Designing a minibinder against an iron-containing alcohol dehydrogenase-like domain

The target is an Fe-containing alcohol dehydrogenase-like C-terminal domain-containing protein from Gammaproteobacteria.

Target sequence: MRSQQPDCSRWYAGGCLSGGVAFLKGLGLVHSISHMVGAEFDTHHGLTNAIALPVVLRFNAPDIVDKVPAMSRALGLDGTDFETFYQAICGLLDRLAIPKSLSEIGVPVDAARRLAEKAHLDAATGTNPRPADVESIERLIIEATTSGR

Starting design: DEDKYVKYDLLMEALEFIMDRFLNNEEPSEEEYEKMSKIFKKVIDALEKGNPDEAEKYLEELIAI

In silico complex, binder last:
């Protein structure tokens, strides 16, 4: 177990981190979806984030493509196009044995609409690079739940 | 087990730190780019080895950039 004397900056499960760093999230829909999935299905927040990340990246692609070369460089990746960046992220998740879809961690696809309505209202949604309405978020959750990456 | 779940948090914090710099229009210097790529690789290597304490150490170095 990693827990030591509590340090506010290290309490992922204790709320200090979520309260203190909520506005450092450039991938707002990853957090919005994960907040609502976790609240209803008790999934681990970091795991849920990692599973949702690829679907959200693809949705955000039109609005982040100009930043992909810089992000790729900082991650130590060779290519500069979105698809190469996306596949590198997916490969990283695969190497760490992260499940491909939300259904693999117990999230049913028939919850997608209700989750999307809640995620749309979550504070993190407004920080996402690409604006998203309920219908878009529902499609993302359906994709993340059924096929994932 | 608890160590398994910690690795997901550490992975996501490392990815978000790097991505947020660019999505929030903050540009690293050339030196910062080199440090980011080297340290990020160390975080990932530690996670792949199943050593979250080591990964956390490197994550702390990453976010201090």
């Amino acid at each position: 177990m990693r827990s030591q004397q509590p340090d506010c900056s290290r309490w992922y499960a204790g709320g200090c981190l979520s309260g203190g760093v909520a506005f450092l999230k450039g991938l707002g829909l990853v957090h919005s979806i994960s907040h609502m999935v976790g609240a209803e299905f008790d999934t681990h927040h970091g795991l849920t984030n990692a599973i949702a990340l690829p679907v959200v990246l693809r949705f955000n692609a039109p609005d982040i493509v100009d930043k992909v070369p810089a992000m790729s460089r900082a991650l130590g990746l060779d290519g500069t196009d979105f698809e190469t960046f996306y596949q590198a992220i997916c490969g990283l998740l695969d190497r760490l044995a992260i499940p491909k879809s939300l259904s693999e961690i117990g999230v049913p696809v028939d919850a997608a609409r209700r989750l999307a309505e809640k995620a749309h209202l979550d504070a993190a949604t407004g920080t996402n690079p690409r604006p998203a309405d309920v219908e878009s978020i529902e499609r993302l959750i359906i994709e993340a739940t059924t096929s994932g990456r | 087990d608890e160590d398994k779940y910690v690795k997901y948090d550490l992975l996501m914090e490392a990815l978000e730190f790097i991505m947020d710099r660019f999505l929030n229009n903050e540009e690293p210097s050339e030196e910062e780019y080199e440090k980011m790529s080297k340290i990020f690789k160390k975080v990932i290597d530690a996670l792949e080895k199943g050593n979250p304490d080591e990964a956390e150490k490197y994550l702390e170095e990453l976010i201090a950039i």

The 65-residue binder meets the target with two helices. The first lays Tyr8, Met12, Ile18, Met19, Phe22 and Leu23 along a largely nonpolar surface. The second adds Tyr33 and Phe40, along with salt bridges from Glu30 and Glu48 to target Arg73 and Arg95. All structures and binding effects here are computed, and none has been measured.

Each step makes one or two swaps in the parent sequence, the best binder so far, and is compared with it.

Step 1. Problem: What does Phe40Gly do in the second helix? Solution: It underperforms in silico. Phe40 packs against target Leu75 and Leu92, whereas glycine makes no lasting contact. Removing the ring probably leaves a hydrophobic gap, and glycine also tends to destabilize helices.

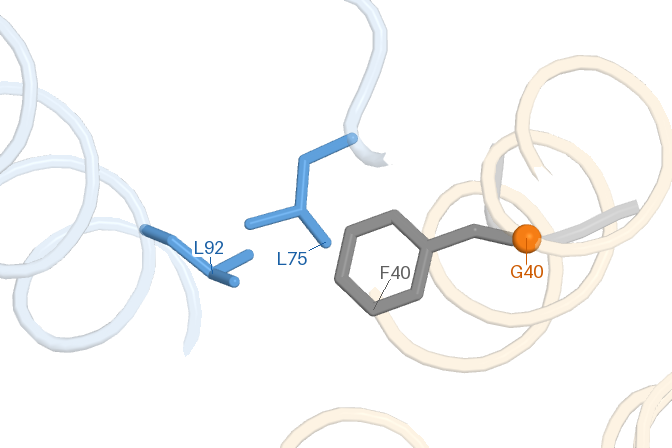
Phe40Gly beside target Leu75 and Leu92, with the old side chain gray, the new one orange and target residues blue. Throughout, dashed lines are the polar contacts of just the one model drawn; the text goes by what most predictions agree on, which may be fewer bonds.

Step 2. Problem: How do Ile18Ser and Glu30Lys fare together? Solution: They underperform by a wide margin in silico. Ile18 rests on target Ala74 and Leu75, but the small, polar serine only grazes Leu75. Reversing the charge at position 30 removes the salt bridge to target Arg73. Either loss could be responsible.

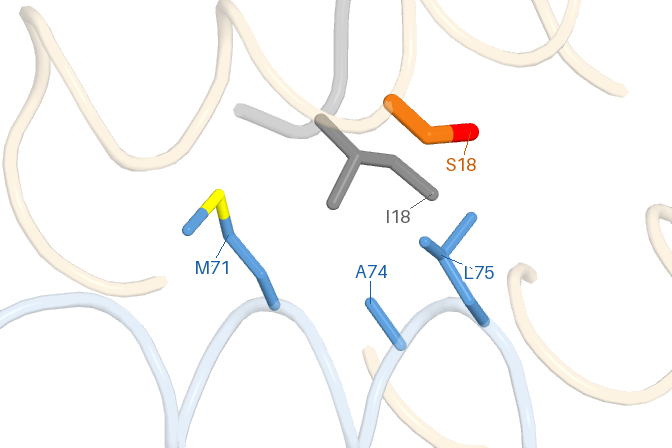
Ile18Ser with target Met71, Ala74 and Leu75.

Step 3. Problem: What follows from Tyr8Lys with Glu13Met? Solution: In silico, the pair falls far below the parent sequence. Lys8 keeps tyrosine's contacts with target Leu47 and Ile98 but loses Gly46. Position 13 trades a salt bridge with target Arg10 for packing on Val21. The whole binder shifts, so the cost cannot be assigned to one swap.

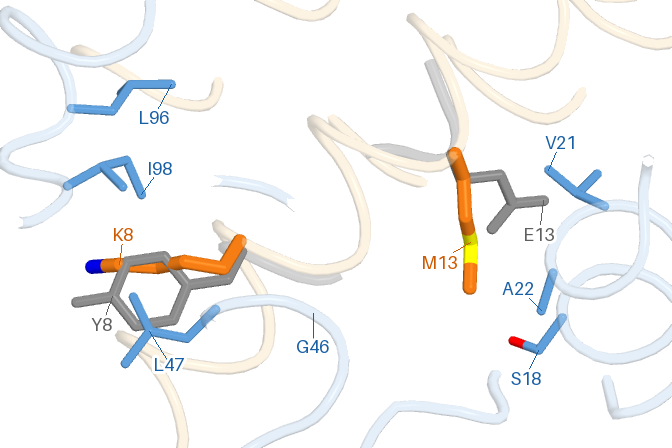
Tyr8Lys and Glu13Met with target Val21, Gly46, Leu47 and Ile98.

Step 4. Problem: What happens with Phe22Ala and Leu47Phe? Solution: This design underperforms in silico. Ala22 still touches target Ala70 and Met71, but loses Ala74 and a backbone hydrogen bond to Lys67. Phe47 only brushes target Leu96, where leucine packs. Looser packing at either site is a plausible cause.

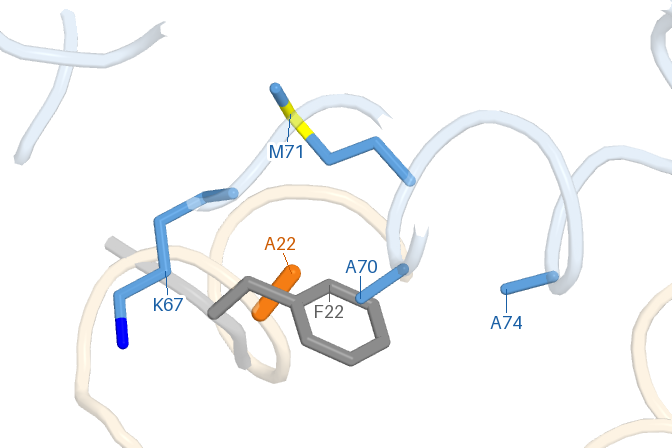
Phe22Ala with target Lys67, Ala70, Met71 and Ala74.

Step 5. Problem: How does Tyr5Pro affect the first helix? Solution: The variant underperforms the parent sequence in silico. Position 5 moves from target His44 to Leu96, and binder Lys7 loses its hydrogen bond to the Leu96 backbone. This end of the helix appears to settle less favorably.

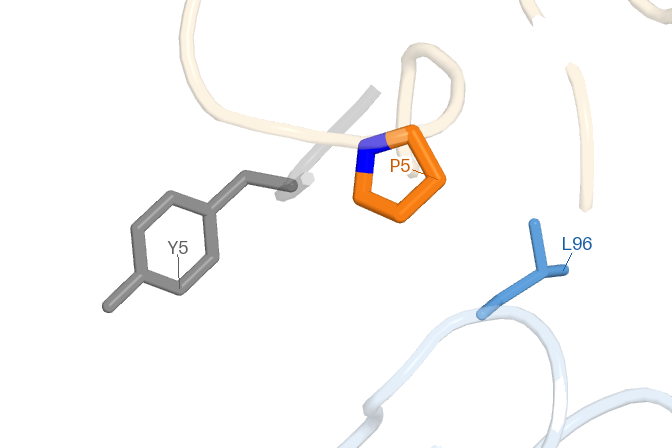
Tyr5Pro near target Leu96, with the old binder laid onto the new pose.

Step 6. Problem: What comes of Leu15Asn plus Met36Lys? Solution: Together they underperform heavily in silico. Leu15 lightly touches target Leu53, Leu75, Ile89 and Leu92, while asparagine reaches only the first two and brings a polar amide into oily surroundings. Lys36 gives up methionine's packing on target Ala74. This step alone cannot separate the effects.

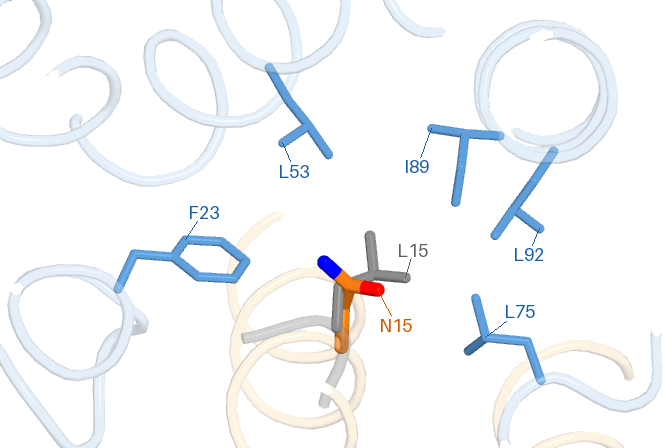
Leu15Asn with target Leu53, Leu75, Ile89 and Leu92.

Step 7. Problem: What if Met36Lys is paired with Glu2Asp? Solution: The design matches the parent sequence in silico. Neither residue at position 2 holds the target, and Lys36 skims target Ala74. Since lysine is tolerated here, Leu15Asn is the likelier cause of the drop in step 6.

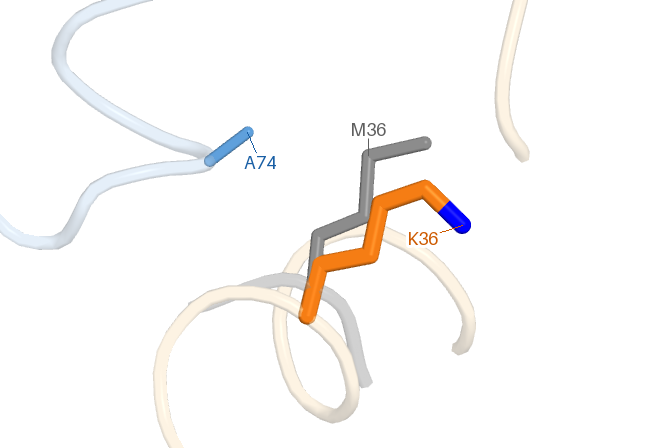
Met36Lys beside target Ala74.

Step 8. Problem: How does Leu23Ile with Glu30Leu compare? Solution: It underperforms in silico. Isoleucine keeps target Gly26 and Ile64 and gains Met71, but loses Leu27 and Pro129. Leu30 cannot form the salt bridge to target Arg73. That bridge also disappears in step 2, which suggests it matters, though both steps include another swap.

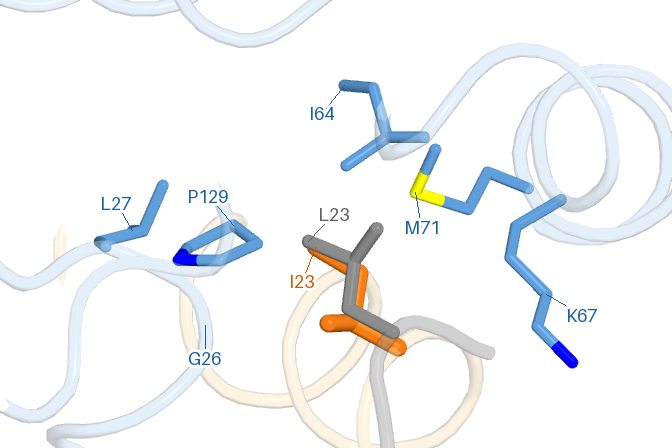
Leu23Ile with target Gly26, Leu27, Ile64, Met71 and Pro129.

Step 9. Problem: What does Asp20Glu do late in the first helix? Solution: It outperforms in silico and joins the parent sequence. Aspartate packs on target Leu24 and hydrogen-bonds to the Gly26 backbone, whereas glutamate simply packs on Gly26. These contacts do not explain the gain.

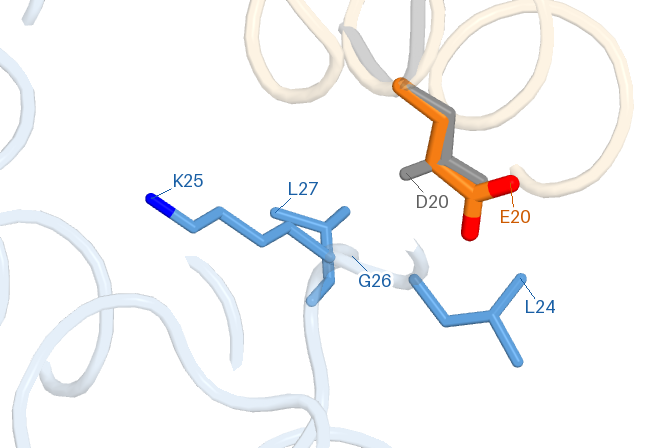
Asp20Glu with target Leu24, Lys25, Gly26 and Leu27.

Step 10. Problem: What is the effect of Tyr8Trp and Phe40Met? Solution: In silico, the combination underperforms. Trp8 keeps target Leu47 and Ile98, trading Gly46 for a hydrogen bond to the Leu96 backbone. Met40 holds target Leu75 but loses Leu92. The swaps are not separated, although step 1 also suggests a need for phenylalanine's broad coverage.

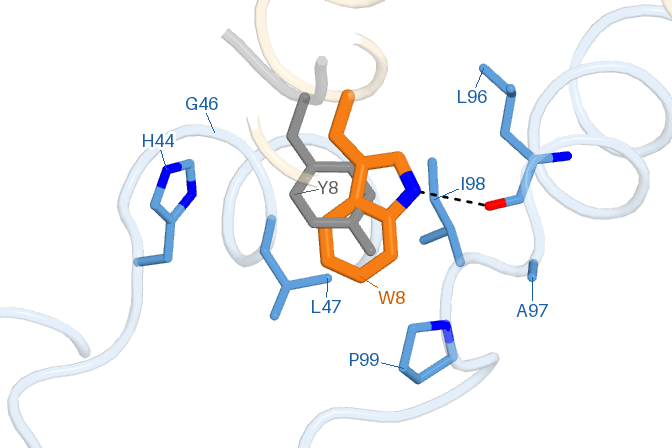
Tyr8Trp with target Gly46, Leu47, Leu96 and Ile98.

Step 11. Problem: What does removing a hydroxyl through Tyr5Phe do? Solution: Performance holds level in silico, and the parent sequence stands. Tyrosine now packs on target His44 and Leu47, and phenylalanine keeps only His44. The hydroxyl seems dispensable.

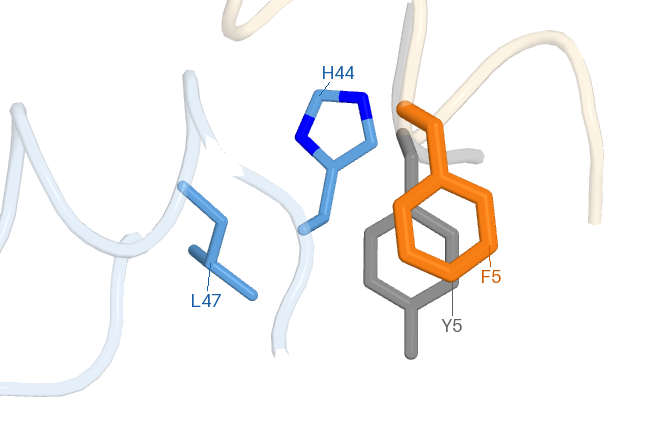
Tyr5Phe with target His44 and Leu47.

Step 12. Problem: How does Lys41Met fare in the second helix? Solution: It ties in silico and is not kept. Lysine has no stable target contact, and methionine just reaches target Leu75, probably burying too little surface to matter.

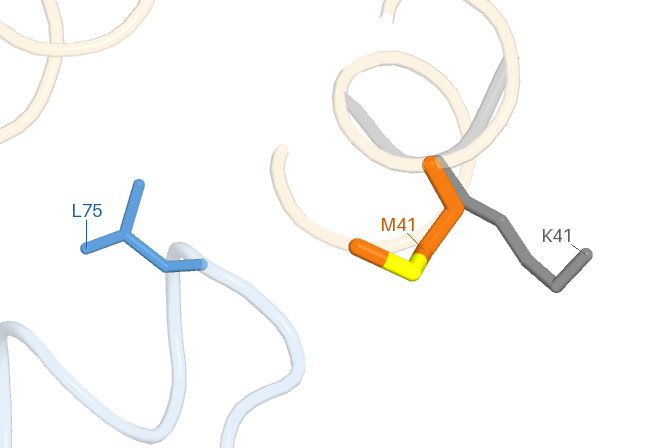
Lys41Met near target Leu75.

Step 13. Problem: What results from Tyr5Thr with Leu47Ser? Solution: The pair performs on par in silico and is not carried forward. Threonine retains target His44, while serine loosens the contact with target Leu96. Binder Asp45 gains a salt bridge to target Arg95, which may compensate. Neither position appears to require bulk.

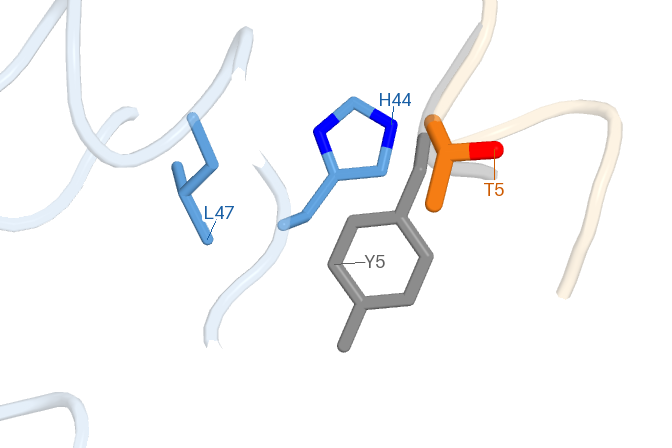
Tyr5Thr with target His44 and Leu47.

Step 14. Problem: What happens with Phe17Arg and Glu20Asp? Solution: The design outperforms in silico and becomes the parent sequence. Neither phenylalanine nor arginine at position 17 steadily touches the target. Asp20 exchanges glutamate's packing on target Gly26 for light contact with Lys25, Gly26 and Leu27, and binder Asp45 pairs with target Arg95. Because position 20 is back to its starting residue, Phe17Arg alone accounts for the advantage over the start. The effect is probably indirect, perhaps because arginine suits a solvent-facing helix position better.

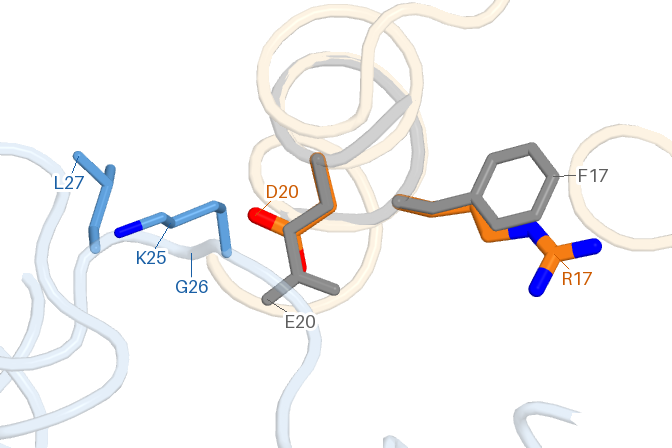
Phe17Arg and Glu20Asp with target Lys25, Gly26 and Leu27.

Step 15. Problem: What does the shorter acid of Glu16Asp do? Solution: It underperforms in silico. Glutamate packs on and hydrogen-bonds to target His31, while aspartate contacts Leu27 instead. Binder Asp9 also loses its hydrogen bond to target His44. A short, charged group may sit poorly beside that leucine.

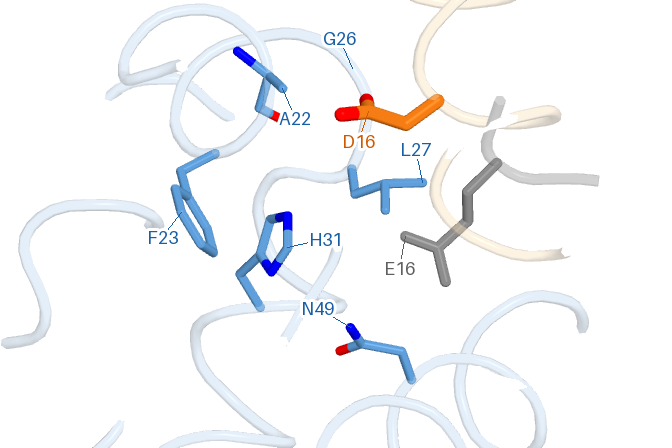
Glu16Asp with target Gly26, Leu27, His31 and Asn49.

Step 16. Problem: And what about Glu16Leu? Solution: In silico it draws level, so Glu16 stays. Leucine lightly touches target Leu27 and His31 without a hydrogen bond. That bond therefore seems optional, and aspartate's cost more likely reflects misplaced charge or its weaker preference for helices.

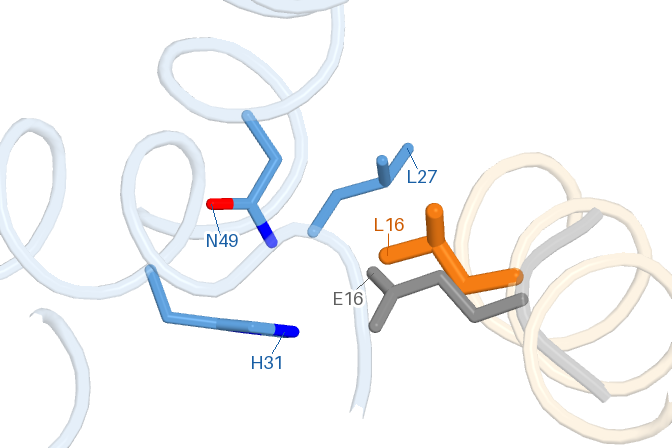
Glu16Leu with target Leu27, His31 and Asn49.

Step 17. Problem: How does Tyr5Arg compare? Solution: This swap underperforms in silico. Position 5 leaves target His44 and grazes Leu96 and Ala97, while binder Lys7 and Asp9 lose their hydrogen bonds to target Leu96 and His44. Proline causes a similar move, whereas phenylalanine and threonine stay on His44, so placement seems to matter more than size.

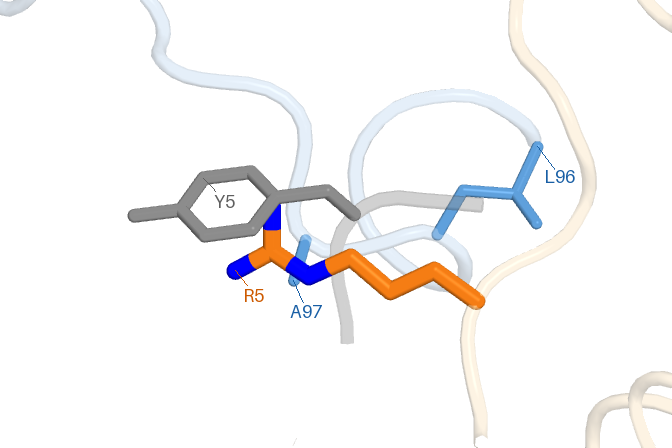
Tyr5Arg near target Leu96 and Ala97, with the old binder laid onto the new pose.

Step 18. Problem: What does Leu23Phe do? Solution: It makes no clear difference in silico, and Leu23 remains. The ring keeps target Gly26, Leu27 and Ile64 and exchanges Pro129 for Met71. The site evidently has room for a larger hydrophobic residue.

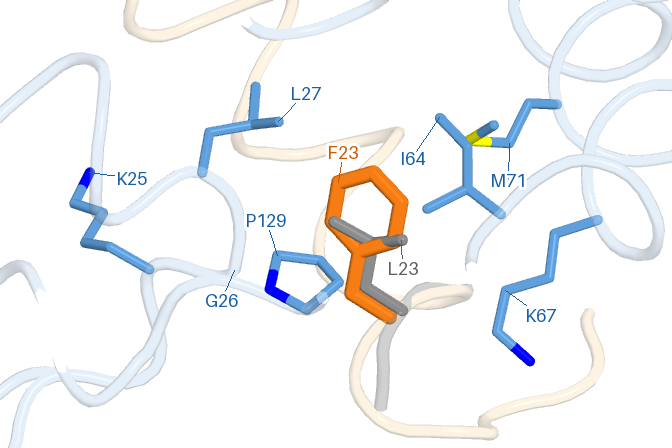
Leu23Phe with target Gly26, Leu27, Ile64, Met71 and Pro129.

The best design overall comes from step 14. It differs from the start only by Phe17Arg, outperforms it in silico and has a confidently predicted interface.

Final design: DEDKYVKYDLLMEALERIMDRFLNNEEPSEEEYEKMSKIFKKVIDALEKGNPDEAEKYLEELIAI

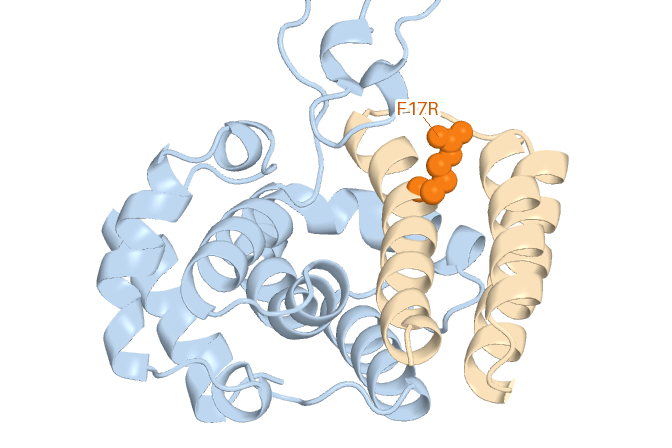
The final complex, with the target pale blue, the binder pale orange and the side chain that differs from the start as orange spheres.

For this target, the predictions favor a hydrophobic core with polar contacts around it. The clearest case is binder Phe40, spanning target Leu75 and Leu92. Paired swaps also support nonpolar Leu15 and Ile18 near target Leu75, Phe22 over target Ala70, Met71 and Ala74, and Tyr8 against target Gly46, Leu47 and Ile98. Binder Met12, Met19 and Tyr33 add modelled packing but are never swapped.

Elsewhere on the binder, the predictions favor leucine or phenylalanine at 23, glutamate or leucine at 16, a residue at 5 that stays on target His44, and arginine over phenylalanine at 17. Glutamate at 30, facing target Arg73, looks worth keeping, while positions 2, 36, 41 and 47 tolerate some change. The choices predicted to weaken binding are glycine at 40, aspartate at 16, proline or arginine at 5 and, less certainly, small or polar residues in the hydrophobic core.